# Mutating a minibinder against a Streptomyces phosphopantetheine-binding protein

The target was a phosphopantetheine-binding protein from Streptomyces, possibly a single domain of it, and the starting design was a 93-residue helical minibinder.

Target: MERQDFYRTFSGILRTIRAPREFPDPAPDDNLWDLGHLDSFAMVELLIHLEELTGQEITLTADSLRNFHTMERIYDSYFAKEAA

Starting design: PTPPELVQEIMRWLKRQVRLYHAQRTAAAFRRLERDLMREFRAYRRRFMKVIGDDPALKAFWRFVENFVDQAVDAIREAAAAAAAREASGEAN

Modelled complex:
């Protein structure tokens, strides 16, 4: 999946999760937790949507929680490797 | 189970709670969901505390689970109240 396509799709998922809240698209390096877009409950909702998008289970490990701070870290962790 | 296996089991449990939350429609169903969630959380807490040790990553994961449960209970209680209000209005009609 191309990086810019991911960011657009991710912003759409966020709007679904946070509806009816309106907000501008986050920048790739915006901290999603600081912006108030994610909390623990919303993050699990997000994982469900991302699994539907990839068709693969996304399991958090104890070490992988930090990967969910920004869109670019999520992309780099779970979507960039499929370009090979 | 090993700590990685228990983490995966808890993650699947968290996803299941979100799916159940979105599937409920009645105040009674939301109240049952809250009771079941709290019972299951307490059971997972007992199992997880046996393996958490001093690992900072496992401690951070458990804090994430605790925050999830707090936020899920708040969401469920709000949904139960909204469902109760709709039920009262529909019964008044």
């Amino acid at each position: 999946m191309e990086r810019q396509d991911f960011y657009r799709t991710f912003s759409g998922i966020l709007r679904t999760i946070r509806a009816p809240r309106e907000f501008p698209d986050p920048a790739p390096d915006d901290n999603l937790w600081d912006l108030g877009h994610l909390d623990s409950f919303a993050m699990v909702e997000l994982l469900i949507h991302l699994e539907e998008l990839t068709g693969q289970e996304i399991t958090l490990t104890a070490d992988s929680l930090r990967n969910f701070h920004t869109m670019e870290r999520i992309y780099d962790s779970y979507f960039a490797k499929e370009a090979a | 189970p090993t700590p990685p296996e228990l983490v995966q089991e808890i993650m699947r449990w968290l996803k299941r709670q979100v799916r159940l939350y979105h599937a409920q429609r009645t105040a009674a169903a939301f109240r049952r969901l809250e009771r079941d969630l709290m019972r299951e959380f307490r059971a997972y807490r007992r199992r997880f505390m046996k393996v958490i040790g001093d690992d900072p990553a496992l401690k951070a994961f458990w804090r994430f689970v605790e925050n999830f449960v707090d936020q899920a209970v708040d969401a469920i209680r709000e949904a139960a109240a909204a469902a109760a209000a709709r039920e009262a209005s529909g019964e008044a009609n």

All structures and outcomes here are model predictions, not experimental results.

The binder sat on the target through helices 1 and 3. Helix 1 ran from the target's T61 and L60 across V44 and I48 to F41, with binder R12 and K15 forming salt bridges to target E57 and E51. On helix 3, binder F61, F64 and F68 covered a largely hydrophobic patch that included target F41, V44 and L65.

Each mutant was compared with the template, meaning the best design up to that point. Mutated positions always belong to the binder.

## 1. Positions 11, 18 and 22

M to Q at position 11, V to F at 18 and H to Y at 22 ranked worse together. On helix 1, Q11 gained a hydrogen bond to the target's L60 backbone, but F18 lost valine's contact with target V44, and Y22 lost histidine's hydrogen bond to target E45. The larger rings may have fitted poorly.

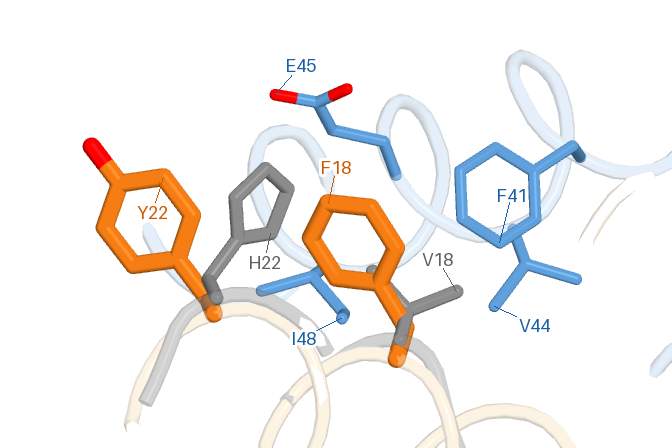
V to F at 18 and H to Y at 22 near target F41, V44, E45 and I48, with old side chains gray, new ones orange and target residues blue. Only one of the repeated predictions is pictured each time, with dashes for its possible hydrogen bonds; the discussion ignores those that don't recur across predictions.

## 2. Positions 7 and 19

With V to T at position 7 and R to K at 19, the ranking hardly moved, and the template stayed. Both helix 1 residues kept their target partners, T61 and I48 respectively. Threonine resembles valine in shape, and lysine retains arginine's charge and long hydrocarbon stem.

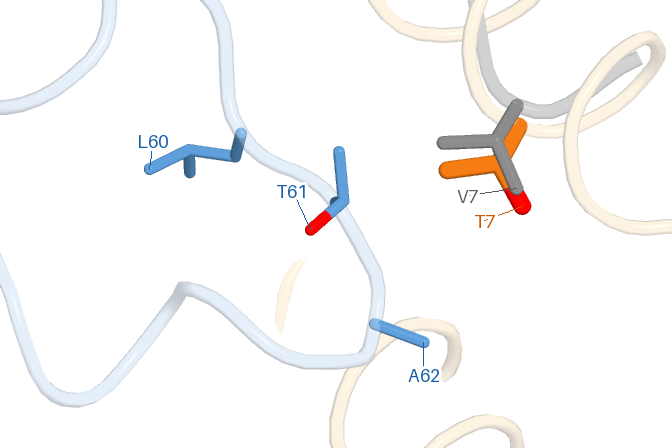
V to T at 7 beside target L60, T61 and A62.

## 3. Positions 15 and 68

K to A at position 15 plus F to L at 68 was predicted to bind far more weakly. Lysine had lain across target V44, L47 and I48 while pairing with E51 and hydrogen bonding to the I58 backbone. Alanine reached only I48. Since L68 kept phenylalanine's partners, the missing lysine was the likelier cause.

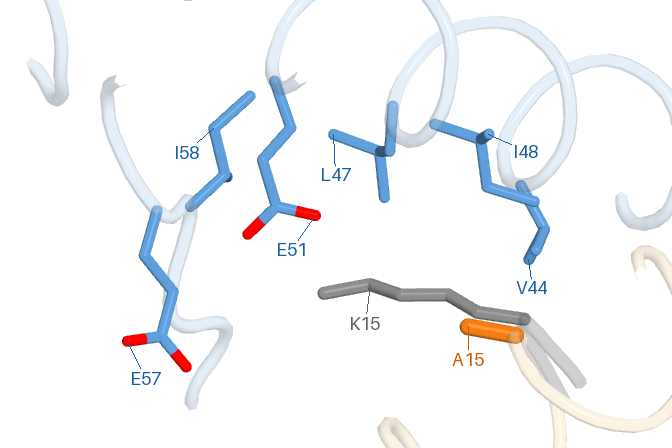
K to A at 15 among target V44, L47, I48, E51, E57 and I58.

## 4. Positions 7 and 21

The mutant with V to W at position 7 and Y to V at 21 ranked lower. W7 traded packing against target T61 for a hydrogen bond to the L60 backbone, while the short V21 no longer reached target F41. Binder M11 also lost target L60, suggesting that tryptophan disturbed its neighbors.

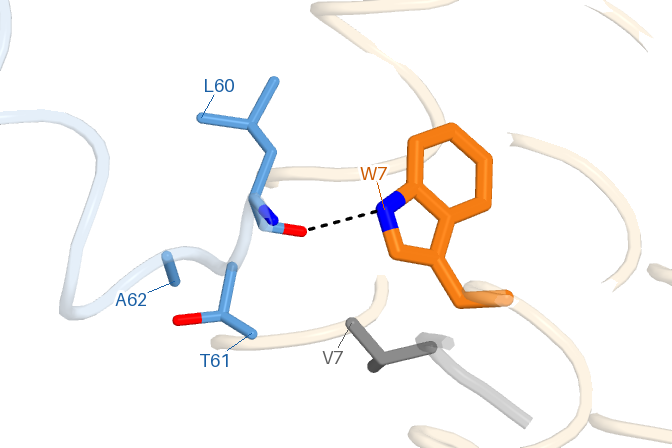
V to W at 7 near target L60, T61 and A62.

## 5. Positions 21, 71 and 72

Y to F at position 21, Q to D at 71 and A to N at 72 left predicted binding about level, so none was kept. All three new residues touched target F41, and tyrosine's hydroxyl seemed dispensable. D71 put a negative charge near target D39 and lost the hydrogen bond to the S40 backbone, but retained the one to F41.

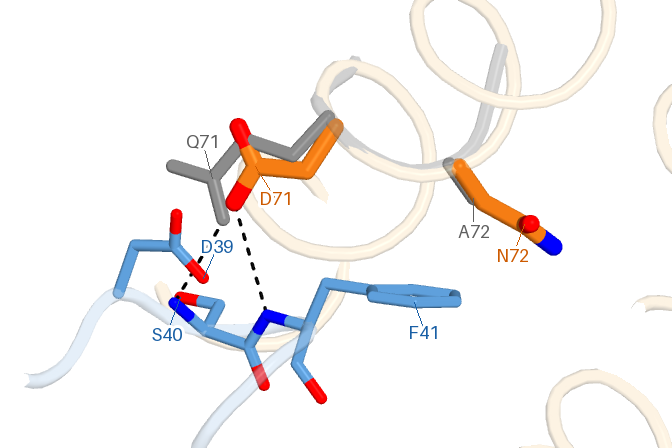
Q to D at 71 and A to N at 72 beside target D39, S40 and F41.

## 6. Positions 12, 19 and 57

Combining R to K at position 12, R to S at 19 and A to Y at 57 was predicted to diminish binding. K12 lost the salt bridge to target E57, and S19 only grazed target I48. On helix 3, Y57 added contacts with target D63 and R66, including a hydrogen bond, which apparently did not offset the shorter reach on helix 1.

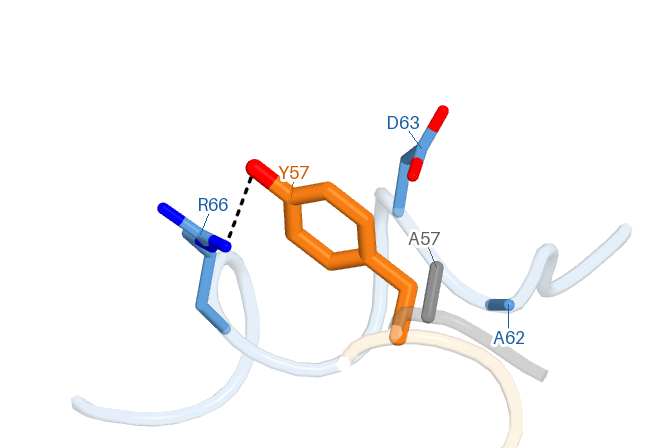
A to Y at 57 near target A62, D63 and R66.

## 7. Positions 14 and 69

L to Q at position 14 and V to T at 69 ranked about even with the template, which remained. Q14 still rested against target V44, so a polar side chain of similar size seemed acceptable. Position 69 had no lasting target contact either way.

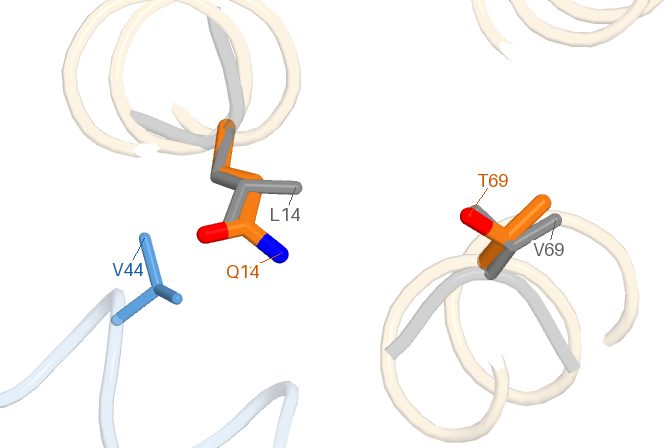
L to Q at 14 and V to T at 69, with target V44.

## 8. Positions 19, 64 and 68

R to W at position 19, F to M at 64 and F to W at 68 produced a far lower ranking. F64 had nestled among target W33, S40, M43, V44, L60 and L65, whereas methionine kept only S40 and M43, probably underfilling the pocket. W19 also lost target I48, while W68 kept the old partners.

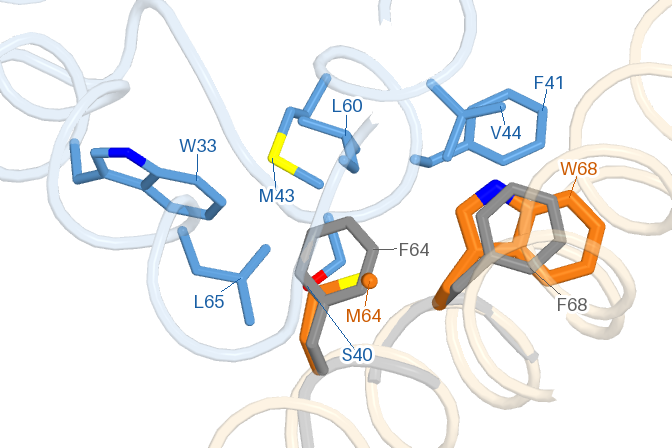
F to M at 64 and F to W at 68 among target W33, S40, F41, M43, V44, L60 and L65.

## 9. Positions 14 and 61

The pairing of L to F at position 14 with F to A at 61 was far inferior by the score. F14 still touched target V44, but A61 lost the ring's hold on target A62 and L65, and the binder shifted. Either added bulk at 14 or the gap at 61 could have moved it.

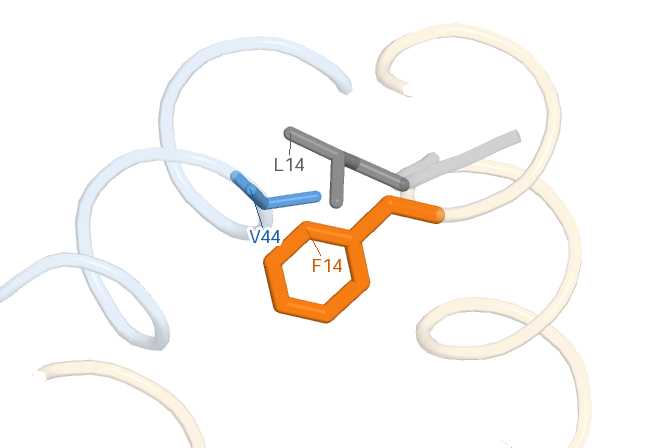
L to F at 14 beside target V44.

## 10. Positions 11 and 74

M to F at position 11 with D to G at 74 was predicted to bind more tightly and became the template. Methionine had touched only target L60, while the ring also reached L65, plausibly covering that hydrophobic patch better. Binder K15 gained a salt bridge to target E57. Position 74 made no steady contact, though its influence could not be excluded.

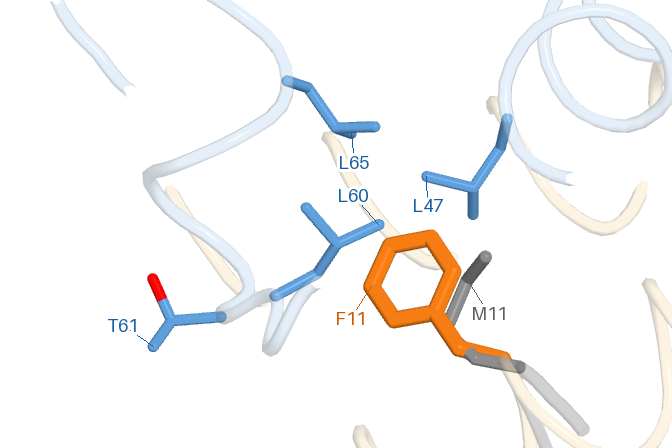
M to F at 11 near target L47, L60, T61 and L65.

## 11. Positions 15 and 64

K to D at position 15 and F to I at 64 ranked far worse than the new template. Aspartate gave up the salt bridges to target E51 and E57 and brought a like charge near E51. I64 packed only against target L65, though its backbone hydrogen bond to S40 survived. Repulsion and a poorly filled pocket probably both hurt.

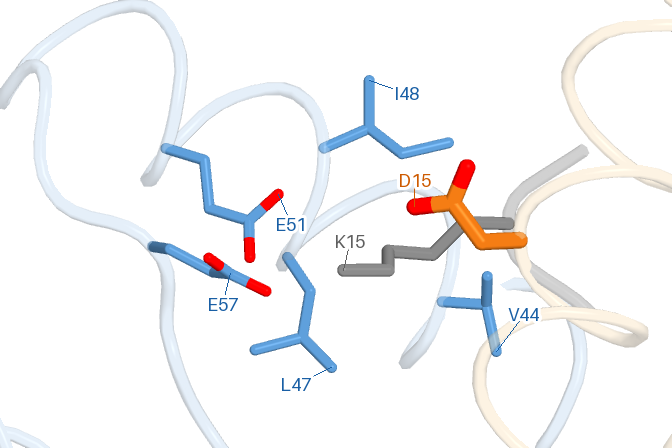
K to D at 15 among target V44, L47, I48, E51 and E57.

## 12. Positions 2, 11 and 52

T to S at position 2, F to M at 11 and I to A at 52 gave weaker predicted binding. Restoring methionine removed the contact with target L65, and binder K15 lost its bridge to target E57. The other mutations lay in loops without steady target contacts, so this supported the value of F11 without isolating it.

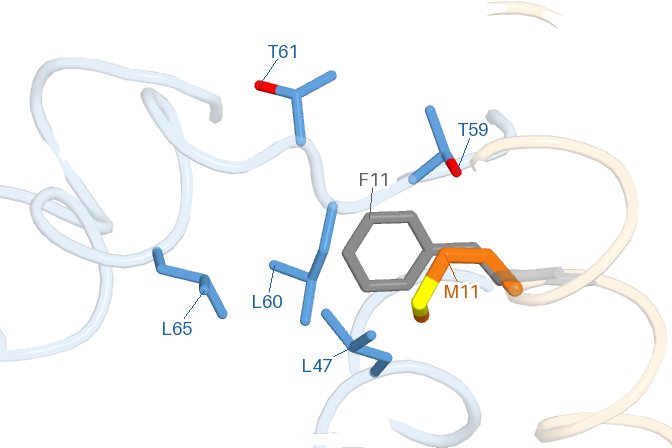
F to M at 11 near target L47, T59, L60, T61 and L65.

## 13. Positions 7, 18 and 22

A mutant carrying V to M at position 7, V to W at 18 and H to L at 22 ranked much lower. M7 additionally reached target A62, but W18 lost V44, and leucine could not hydrogen bond to E45. This echoed mutant 1, again leaving the effects of 18 and 22 entangled.

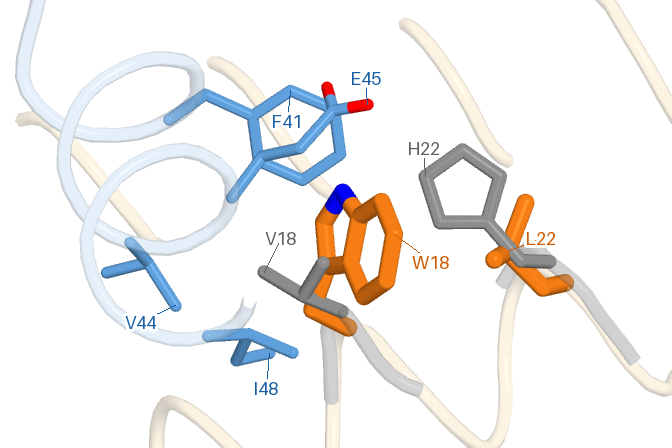
V to W at 18 and H to L at 22 near target F41, V44, E45 and I48.

## 14. Positions 11, 68 and 71

F to L at position 11, F to E at 68 and Q to H at 71 were predicted to diminish binding sharply. L11 fell short of target L65, and H71 lost the hydrogen bonds to the target's S40 and F41 backbone. E68 bonded to that backbone at F41, but replaced ring packing with a charge beside hydrophobic V44, probably a costly exchange.

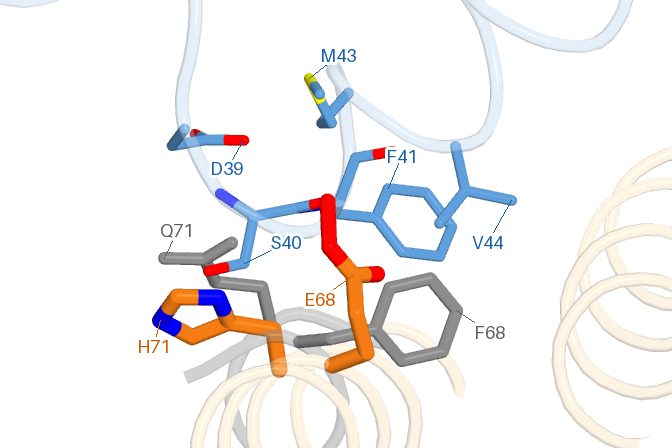
F to E at 68 and Q to H at 71 near target D39, S40, F41, M43 and V44.

## 15. Positions 64 and 71

With F to S at position 64 and Q to E at 71, the design ranked far worse. Small, polar serine lost all of the ring's contacts, and the binder moved, leaving E71 with a hydrogen bond to target S40. Emptying the hydrophobic pocket was the likely cause.

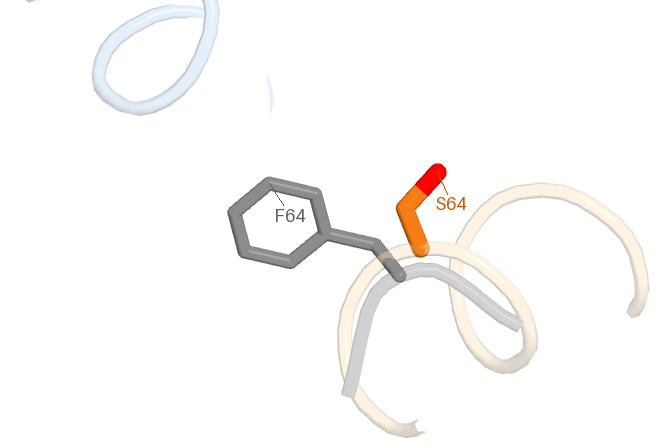
F to S at 64, with the old binder overlaid on the new pose and no target residue near enough to draw.

## 16. Positions 1, 75 and 92

P to S at position 1, A to L at 75 and A to P at 92 were predicted to boost binding, and all entered the template. On helix 3, leucine reached target F41 where alanine had not. That hydrophobic contact was the most plausible explanation, since the two mutations near the chain ends made no steady target contact.

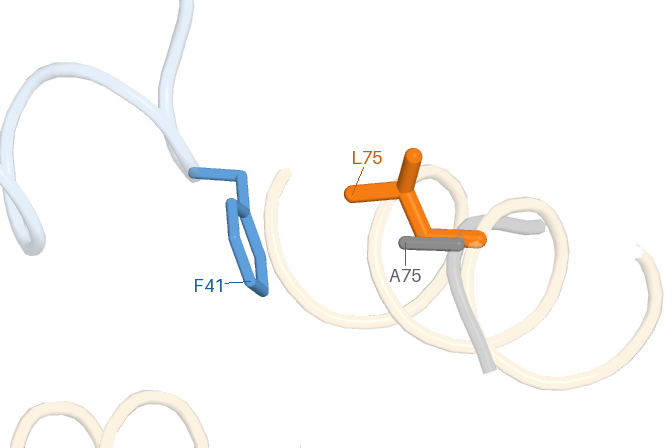
A to L at 75 beside target F41.

## 17. Positions 57, 71 and 75

A to D at position 57, Q to E at 71 and L to K at 75 ranked much the same and were not kept. D57 paired with target R66 but sat near the like-charged D63. E71 kept both hydrogen bonds to the target backbone despite nearby D39, pointing to S64 as the main problem in mutant 15. K75 still touched target F41, presumably through its hydrocarbon stem.

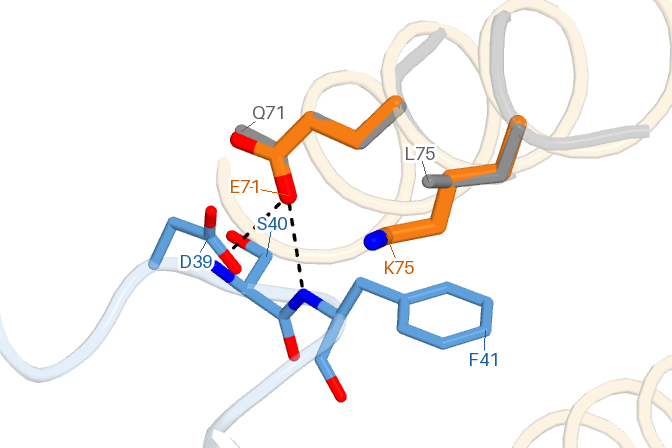
Q to E at 71 and L to K at 75 near target D39, S40 and F41.

## What this target wants from a binder

Mutant 16 was the best overall, ranking higher than the start with a confidently predicted interface. It carried S1, F11, G74, L75 and P92.

Final design: STPPELVQEIFRWLKRQVRLYHAQRTAAAFRRLERDLMREFRAYRRRFMKVIGDDPALKAFWRFVENFVDQAVGLIREAAAAAAAREASGEPN

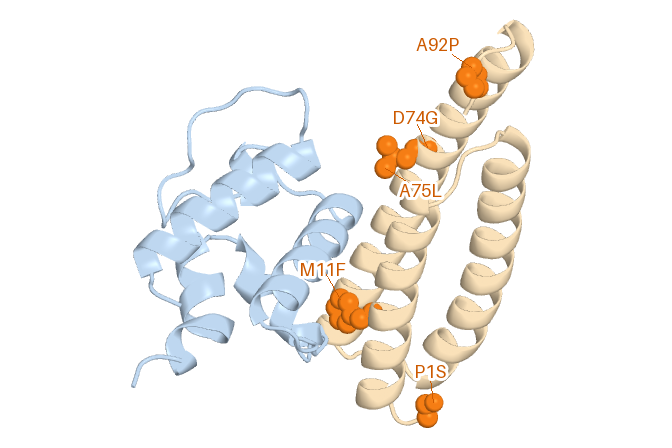
The final complex, with the target pale blue, the binder pale orange and side chains that differ from the start as orange spheres.

Because mutations came in groups, individual preferences remain inferences. The predictions favored phenylalanines at binder positions 11, 61, 64 and 68, covering the target's hydrophobic surface from F41 and V44 to L60 and L65. They also favored K15, whose stem lay on that surface while its charge met target E51 and E57. Every mutant that replaced binder F64 or K15 ranked far worse.

Around this core, the models favored a compact V18, a hydrogen-bonding H22, and long, basic residues at 12 and 19. Target F41 appeared best served by a ring at binder position 21 and a side chain longer than alanine at 75. Binder position 71 accepted glutamine or an acid that still bonded to the target backbone.

The changes to avoid, by these predictions, were shrinking the central rings, putting an acid at 15 or 68, and introducing bulky aromatics at 7, 14, 18 or 19.